Working through a nanobody against 5-formyltetrahydrofolate cyclo-ligase

The nanobody covers a patch of 5-formyltetrahydrofolate cyclo-ligase made of a short helical stretch, a neighbouring strand and the loops around them. It is a mixed surface, with hydrophobic side chains and prolines lying among charged groups. All the structures and binding effects below come from computation, and none has been measured in a lab.

The target sequence: MKKFNSKEEIRNYIWQMLEENDIADFPRPCFGRIPNFIGSKQASEKIKKLYEFKQANCVFSAPDFVLKTIRKLVLKEGKVLAVALPHMTDFIEIREYRYIEEAVSIKGFTKFGKPLKTNIDLFVQGSVAVDLKGTRLGKGSGYGDQEWDYLLKIGLISDDTKVVTIVHSTQILDSFSYLAEPTDKKIDYIITEKDIIKI

The starting nanobody: QVQLQESGGGLVQPGGSLRLSCAASGSISNLLLMGWYRQTPGNQRELVATILENGMIFYADSLKGRFTISRENAENTVYLQMNSLKPEDTAIYYCKYILVNENDEIDEYWGQGTQVTVSS

The two are predicted to dock like this:
């Protein structure tokens, strides 16, 4: 059982492992990023089986490349796509159902988006690492936690809003919850190339 | 590579006004947004205002009505008009540009900052 001394040690371990095993996919190298991975499209398609996704009118997705297929699926299902602009607290909703491929790119967010006003029913974010207790580790920028806190403050999400992450199965580690802050938001569902895991 | 140069800071009396400007040099393509942030000692940089390529504007709630962001695309310049200045507006003001590169990823550029001091 590998034991880590810090969040950054975990990040470096995962980034190195994904690159050395050719699991990382475009954009590469994955260091400093929320990784995309071989099989991420297949993993993303599994979200359609999730009850909370089927029932959601509005789905939030972080702008990371690994979540691009999720953003496409939201629009293909006729749902509202909520996004945060990268590294920002500016929130946008997208209701473009014809030019979907363009609408889910970062450049497309400002072309097709409007200020976010719709309540978010499901929250999807990327991760560097996760564990089976629902501990999530991002790339260290802090933006994901800021996004959640802001949306909670303005009432567009609640503590009951479910959180989904998309990772490769090798990004699931033995528990590292001893490194978590009390205020860190826990994951409710982990979707991998193999499975959907409810926490 | 983009280089950002702020100007317009300085010392001002309470109730006064300043206009900050930020000029970008270098190749500007695929601009996503331009913005202003500020920082007091011991604190993180906080949003003041952003303006997106499509013209959408976002302000920090506490500053709404006193500050106005605007841009001039022909000169690659963003402005911050600051009115009714208060001592609590004293900070270093930074401009930021965000561009989208060919990999559909952001490139973030910061200026060096300009000091605004509102005397008490």
């Amino acid at each position: 059982m590998k034991k880590f001394n810090s969040k950054e040690e975990i990040r470096n371990y995962i980034w190195q492992m994904l690159e050395e095993n050719d699991i990382a996919d475009f954009p590469r190298p994955c260091f400093g990023r929320i990784p995309n991975f071989i099989g991420s499209k297949q993993a993303s398609e599994k979200i359609k089986k999730l009850y909370e996704f089927k029932q959601a009118n509005c789905v939030f997705s972080a702008p990371d490349f690994v979540l691009k297929t999720i953003r496409k699926l939201v629009l293909k299902e006729g749902k509202v796509l909520a996004v945060a602009l990268p590294h920002m607290t500016d929130f946008i909703e997208i209701r473009e159902y014809r030019y979907i491929e363009e609408a889910v790119s970062i450049k497309g967010f400002t072309k097709f988006g409007k200020p976010l006003k719709t309540n978010i029913d499901l929250f999807v974010q990327g991760s560097v690492a996760v564990d089976l207790k629902g501990t999530r580790l991002g790339k260290g920028s802090g933006y994901g936690d800021q996004e959640w806190d802001y949306l909670l403050k303005i009432g567009l999400i609640s503590d009951d809003t479910k959180v989904v992450t998309i990772v490769h199965s090798t990004q699931i580690l033995d528990s590292f919850s001893y490194l978590a802050e009390p205020t860190d938001k826990k994951i409710d569902y982990i979707i991998t190339e193999k499975d959907i895991i409810k926490i | 590579q983009v280089q950002l140069q702020e100007s317009g800071g300085g010392l001002v009396q309470p109730g006064g006004s300043l206009r900050l400007s930020c000029a970008a040099s270098g190749s500007i393509s695929n601009l996503l947004l331009m913005g202003w942030y500020r920082q007091t000692p011991g604190n993180q940089r906080e949003l003041v205002a952003t303006i997106l390529e499509n013209g959408m504007i976002f302000y920090a709630d506490s500053l709404k009505g006193r500050f106005t962001i605007s841009r001039e695309n022909a000169e690659n310049t963003v402005y911050l008009q600051m009115n009714s200045l208060k001592p609590e507006d004293t900070a270093i003001y930074y401009c930021k540009y965000i561009l989208v590169n060919e990999n559909d990823e952001i490139d973030e550029y910061w200026g060096q900052g300009t000091q605004v001091t509102v005397s008490s």

Numbering runs sequentially along each chain and follows no antibody scheme. Each round makes one or more replacements in the best design so far, which I call the reference.

Round 1 combines L33Y, M56Q and E105Y. In the starting binder, L33 in CDR1 only grazes the target, M56 in CDR2 rests on target I92, K114 and P115, and E105 in CDR3 lies against target P27 and forms a salt bridge with R33. This variant should bind less tightly than the reference, which stays. It has no reliable pose, so there are no new contacts to read. Losing the salt bridge could be responsible, but the three changes can't be separated.

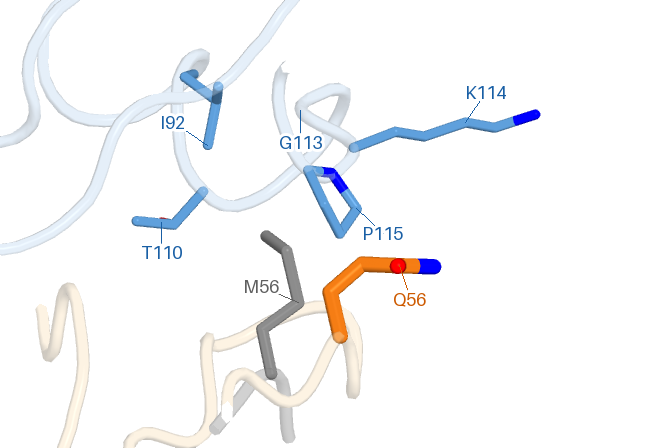
M56Q near target I92, K114 and P115, with the old side chain in gray, the new one in orange and target residues in blue. In every panel, a dashed line is a polar contact in that particular model; the description keeps to bonds found in a majority of the models.

Round 2 tries I98L in CDR3, where the isoleucine just brushes target P86 and M88. The predicted interaction benefits, and this becomes the reference. L98 packs against P86, and binder K96 gains a hydrogen bond to that proline's backbone. Leucine branches one carbon further out than isoleucine, which may let it sit more comfortably against this loop.

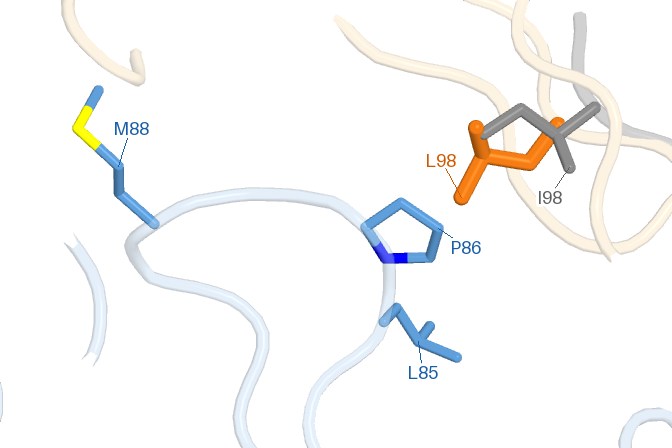
I98L beside target L85, P86 and M88.

Round 3 pairs L32A with L98Y. Binder L32, in CDR1, lies against target L85, I106 and T110, while L98 rests on P86. Once both are introduced, the modelled interaction persists about unaltered, so the reference stays. A32 only grazes T110 and Y98 finds no consistent partner, but binder E53 gains a salt bridge to target K107, and binder L31 and N54 make new backbone hydrogen bonds to the helix. These polar gains may offset the lost packing.

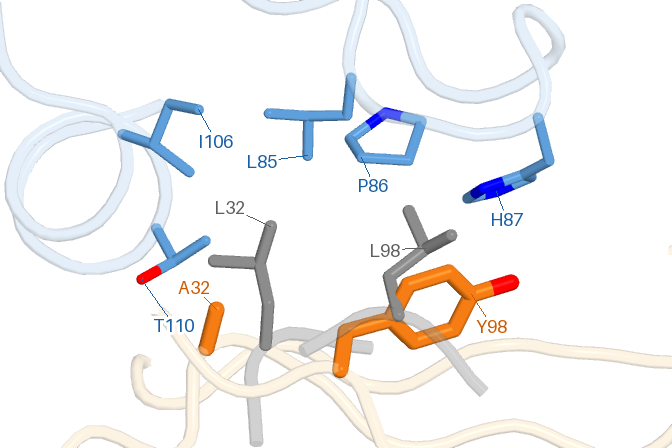
L32A and L98Y with target L85, P86, H87, I106 and T110.

Round 4 makes L33K and E105V. Binder L33 has only a light touch on target L85 and D90, while E105 packs with P27 and R33 and pairs with the arginine's charge. When this variant is modelled, the complex is greatly destabilized, and it is dropped. K33 forms a salt bridge with target D90 and a hydrogen bond to the P86 backbone, while V105 lies on F26. The new salt bridge may be poor compensation for the one lost at R33, though the lysine itself could also be at fault.

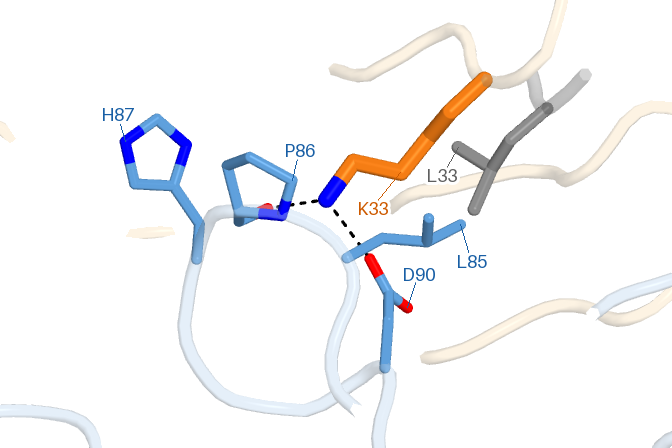
L33K among target L85, P86, H87 and D90.

Round 5 is E53I, at a CDR2 position that barely reaches target T110 in the reference. The variant should bind about as well as the reference, and it is not carried forward. Isoleucine makes the same glancing contact, so the extra hydrophobic surface seems to have little to bury itself against.

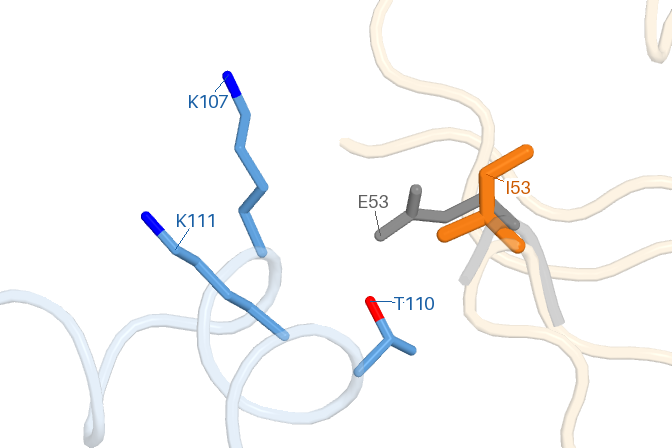
E53I near target K107, T110 and K111.

Round 6 tests E108W in CDR3, where the glutamate hydrogen bonds to target Y143. The predicted interaction suffers badly, and the reference stays. Tryptophan makes no lasting contact, and the salt bridge from binder D104 to target K68 disappears, as does the K96 bond to the target backbone. A carboxylate is a good acceptor for a tyrosine hydroxyl, and a bulky indole probably both forfeits that bond and disturbs the way CDR3 sits.

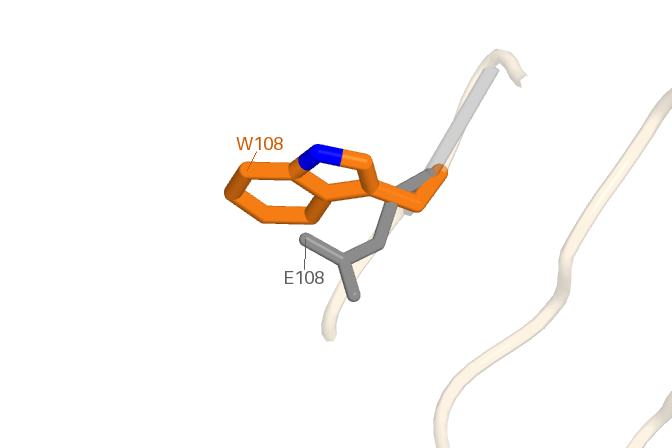
E108W with the old binder laid onto the new pose and no target residue close enough to draw.

Round 7 is V100I. This CDR3 valine sits against target I106 and K107 on the helix. Once isoleucine is introduced, the computed interaction weakens, so valine stays. I100 touches the same residues, and the contacts don't explain the loss. My guess is that there is little room for another carbon.

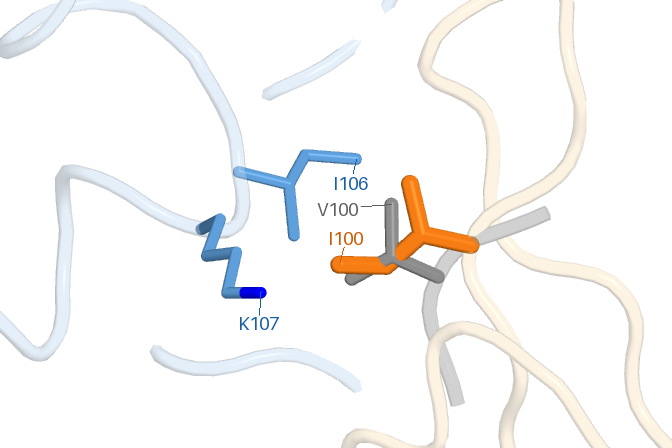
V100I against target I106 and K107.

Round 8 brings L32I, L52N and E53L. Binder L32 contacts target L85, I106 and T110, L52 in CDR2 contacts L85 and T110, and E53 skims T110. The modelled complex is strongly destabilized, and the variant is set aside. I32 keeps only T110, N52 barely reaches D90, and L53 still skims T110. Binder T50 also loses its hydrogen bond to D90. I suspect the polar asparagine, since it gives up a hydrophobic contact with L85, but this round doesn't isolate it.

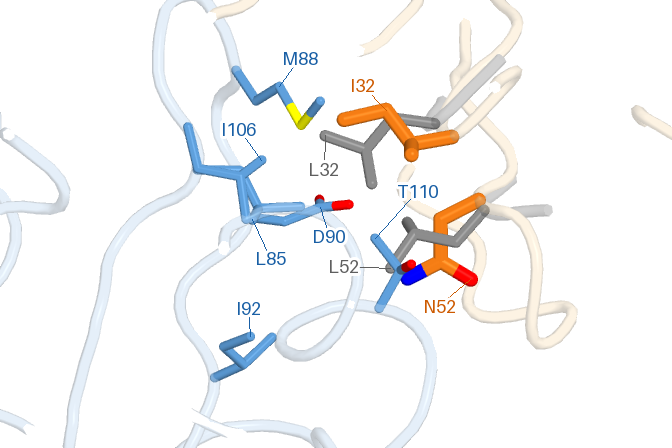
L32I and L52N with target L85, D90, I92, I106 and T110.

Round 9 tries E53S, again replacing the glutamate that lightly touches target T110. The variant is expected to bind about as well as the reference, which is kept. Serine hydrogen bonds to T110 without any clear benefit, perhaps because an exposed hydroxyl does equally well with water. Taken with E53I, this suggests that position 53 is tolerant in this background.

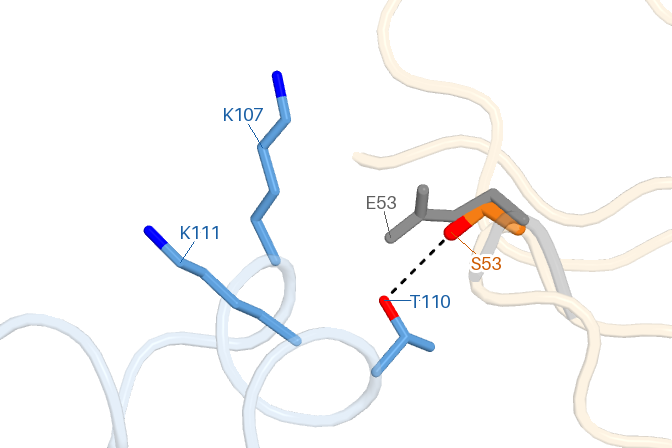
E53S near target K107, T110 and K111.

Round 10 is L32G, removing the side chain that lies on target L85, I106 and T110. The predicted interaction suffers, and glycine is not kept. G32 hardly touches T110. Binder E53 gains the K107 salt bridge and N54 makes more bonds to the helix backbone, but the K96 hydrogen bond and the D104 salt bridge are lost. Glycine offers no side chain for packing and may also leave CDR1 too flexible.

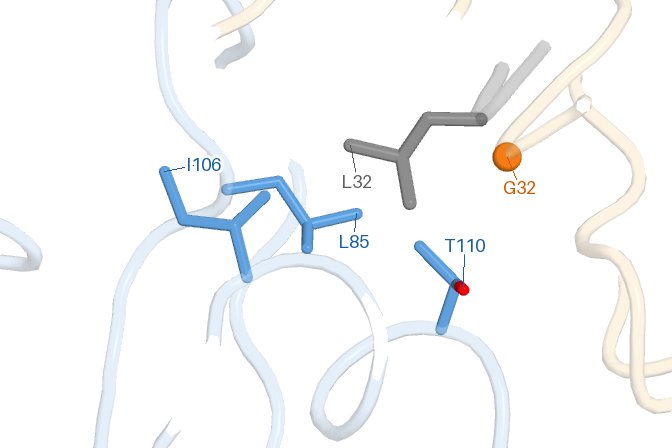
L32G with target L85, I106 and T110.

Round 11 combines L32I, M56V and L98Y. Beforehand, binder L32 rests on target L85, I106 and T110, M56 on K114 and P115, and L98 on P86. Once these are introduced, the modelled interaction strengthens, and all three enter the new reference. I32 packs against K107 and T110, V56 keeps P115, and Y98 brushes H87 and M88. Binder E53 pairs with target K107, and N54 adds backbone bonds at T110 and K111. CDR2 may be seated better on the helix, but similar contacts appeared with L32G, so they can't be the whole explanation.

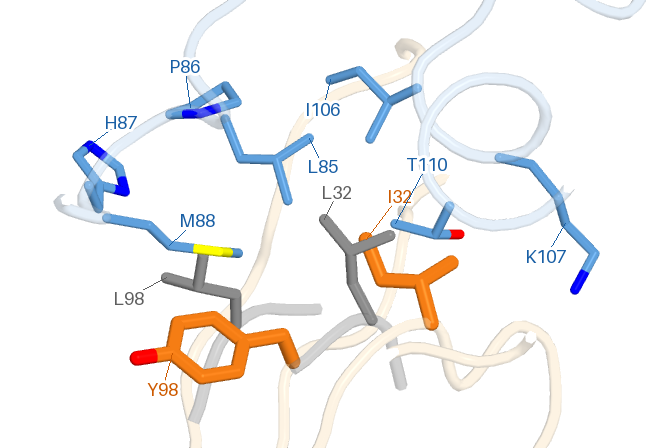
L32I and L98Y among target L85, P86, H87, I106, K107 and T110.

Round 12 is I32A, shortening the side chain that now contacts target K107 and T110. In the model the complex is stabilized, and this becomes the reference. A32 barely meets T110, while binder V100 picks up packing on K107. A methyl group may give the helix room without the looseness of glycine. This design also differs from the round 3 variant only by M56V. That variant merely matched an earlier reference, which suggests that the compact valine helps, at least alongside A32 and Y98.

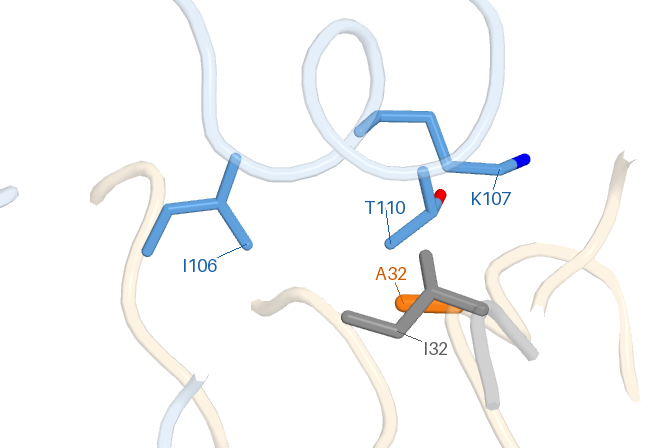
I32A near target I106, K107 and T110.

Round 13 pairs L52F with N54S. Binder L52 sits on target L85 and T110, and N54 packs against T110 and K111 while hydrogen bonding to the backbone of T110, K111 and G113. The variant should bind less tightly than the reference, which stands. F52 reaches further, adding D90 and I92, but S54 keeps only a bond to the T110 backbone and packing on K111. Serine is probably too short to maintain the network at the end of the helix, although the larger ring could also be crowding CDR2.

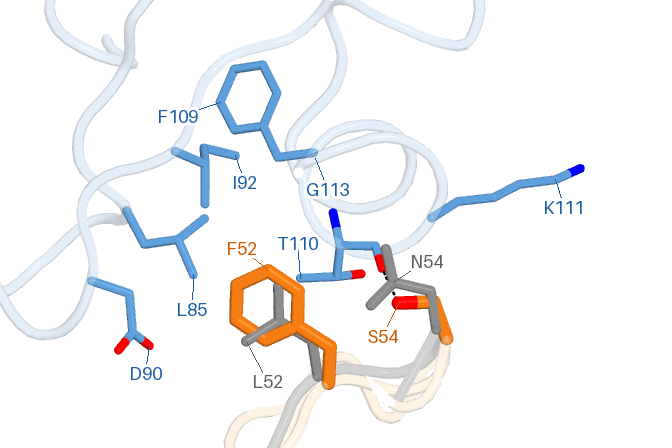
L52F and N54S with target L85, D90, I92, T110, K111 and G113.

Round 14 makes A32L and L33M. Binder A32 lightly touches target T110, and L33 skims P86, H87 and T110. The computed interaction suffers, so neither is kept. L32 packs on I106 and T110, M33 packs on L85 and P86, and binder Y37 and Y98 hydrogen bond to H87. The added contacts don't account for the result. Extra bulk in CDR1 may carry a cost here, which would agree with round 12.

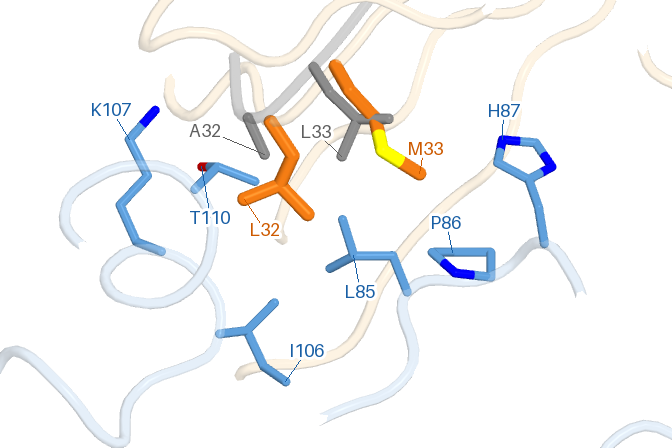
A32L and L33M with target L85, P86, H87, I106, K107 and T110.

Round 15 is L52E, at the leucine resting on target L85 and T110. Once glutamate is introduced, the predicted interaction weakens sharply, and the reference is unchanged. The binder adopts a different pose, with E52 against target P27 and forming a salt bridge to R33. Burying a charge against L85, close to the acidic D90, is likely costly enough to disfavor the original arrangement.

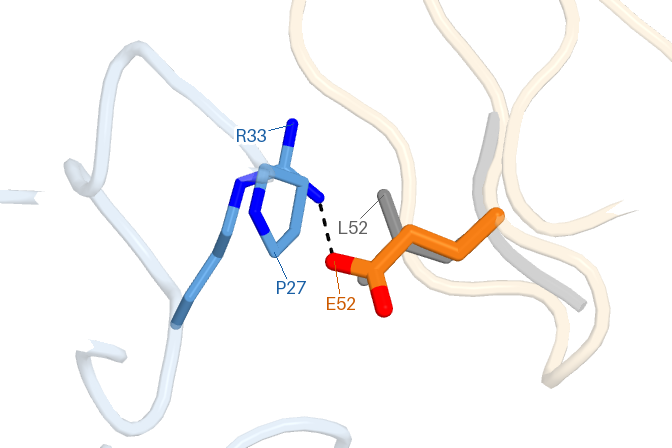
L52E with target P27 and R33, the old binder laid onto the new pose.

Round 16 combines D104S and I106Y in CDR3. Binder D104 lies against target S105 and I106 and hydrogen bonds to the latter's backbone, while the binder's own I106 packs on target P86 and I106. When the pair is modelled, the complex is stabilized, and both enter the reference. S104 only grazes target F65 and I106, and Y106 keeps the isoleucine's partners. The ring may cover that hydrophobic surface better, or serine may spare the cost of partly burying an aspartate. The contacts don't decide between these.

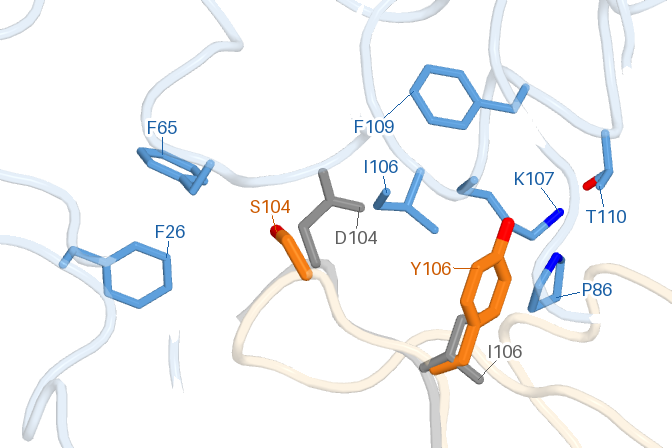
D104S and I106Y near target F26, F65, P86 and I106.

The round 16 design is the best overall. It carries L32A, M56V, I98Y, D104S and I106Y, has a confidently predicted interface, and is expected to bind far better than the starting nanobody.

Its sequence: QVQLQESGGGLVQPGGSLRLSCAASGSISNLALMGWYRQTPGNQRELVATILENGVIFYADSLKGRFTISRENAENTVYLQMNSLKPEDTAIYYCKYYLVNENSEYDEYWGQGTQVTVSS

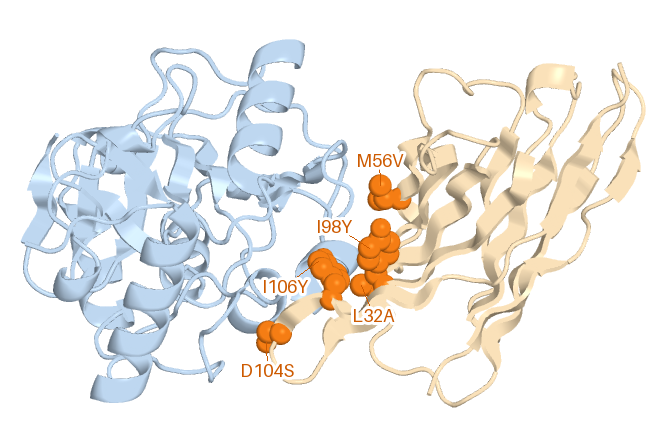
The final complex, with the target in pale blue, the binder in pale orange and side chains that differ from the start as orange spheres.

For this target, the predictions favor hydrophobic cover over L85, P86, I106 and P115, with polar partners around the edges. On the binder, that means leucine at 52 against target L85 and T110, and valine at 100 against target I106 and K107. The best design also places compact V56 and aromatic F58 on target P115, and Y98 and Y106 on P86, although neither tyrosine was tested alone. Alanine is the preferred size at binder position 32 once V56 and Y98 are present.

Among polar residues, the predictions favor keeping binder N54 for the backbone at the end of the target helix, E105 for target R33, and E108, which bonded to target Y143 when it was tested. The evidence for N54 and E105 comes from combined replacements. Binder E53 ends up paired with target K107, though it was interchangeable earlier. The changes to avoid, going by the models, are a charge at 52, glycine at 32, isoleucine at 100 and tryptophan at 108. L33 is also best left in place, since every variant that replaced it was predicted to bind worse, though always with other changes present.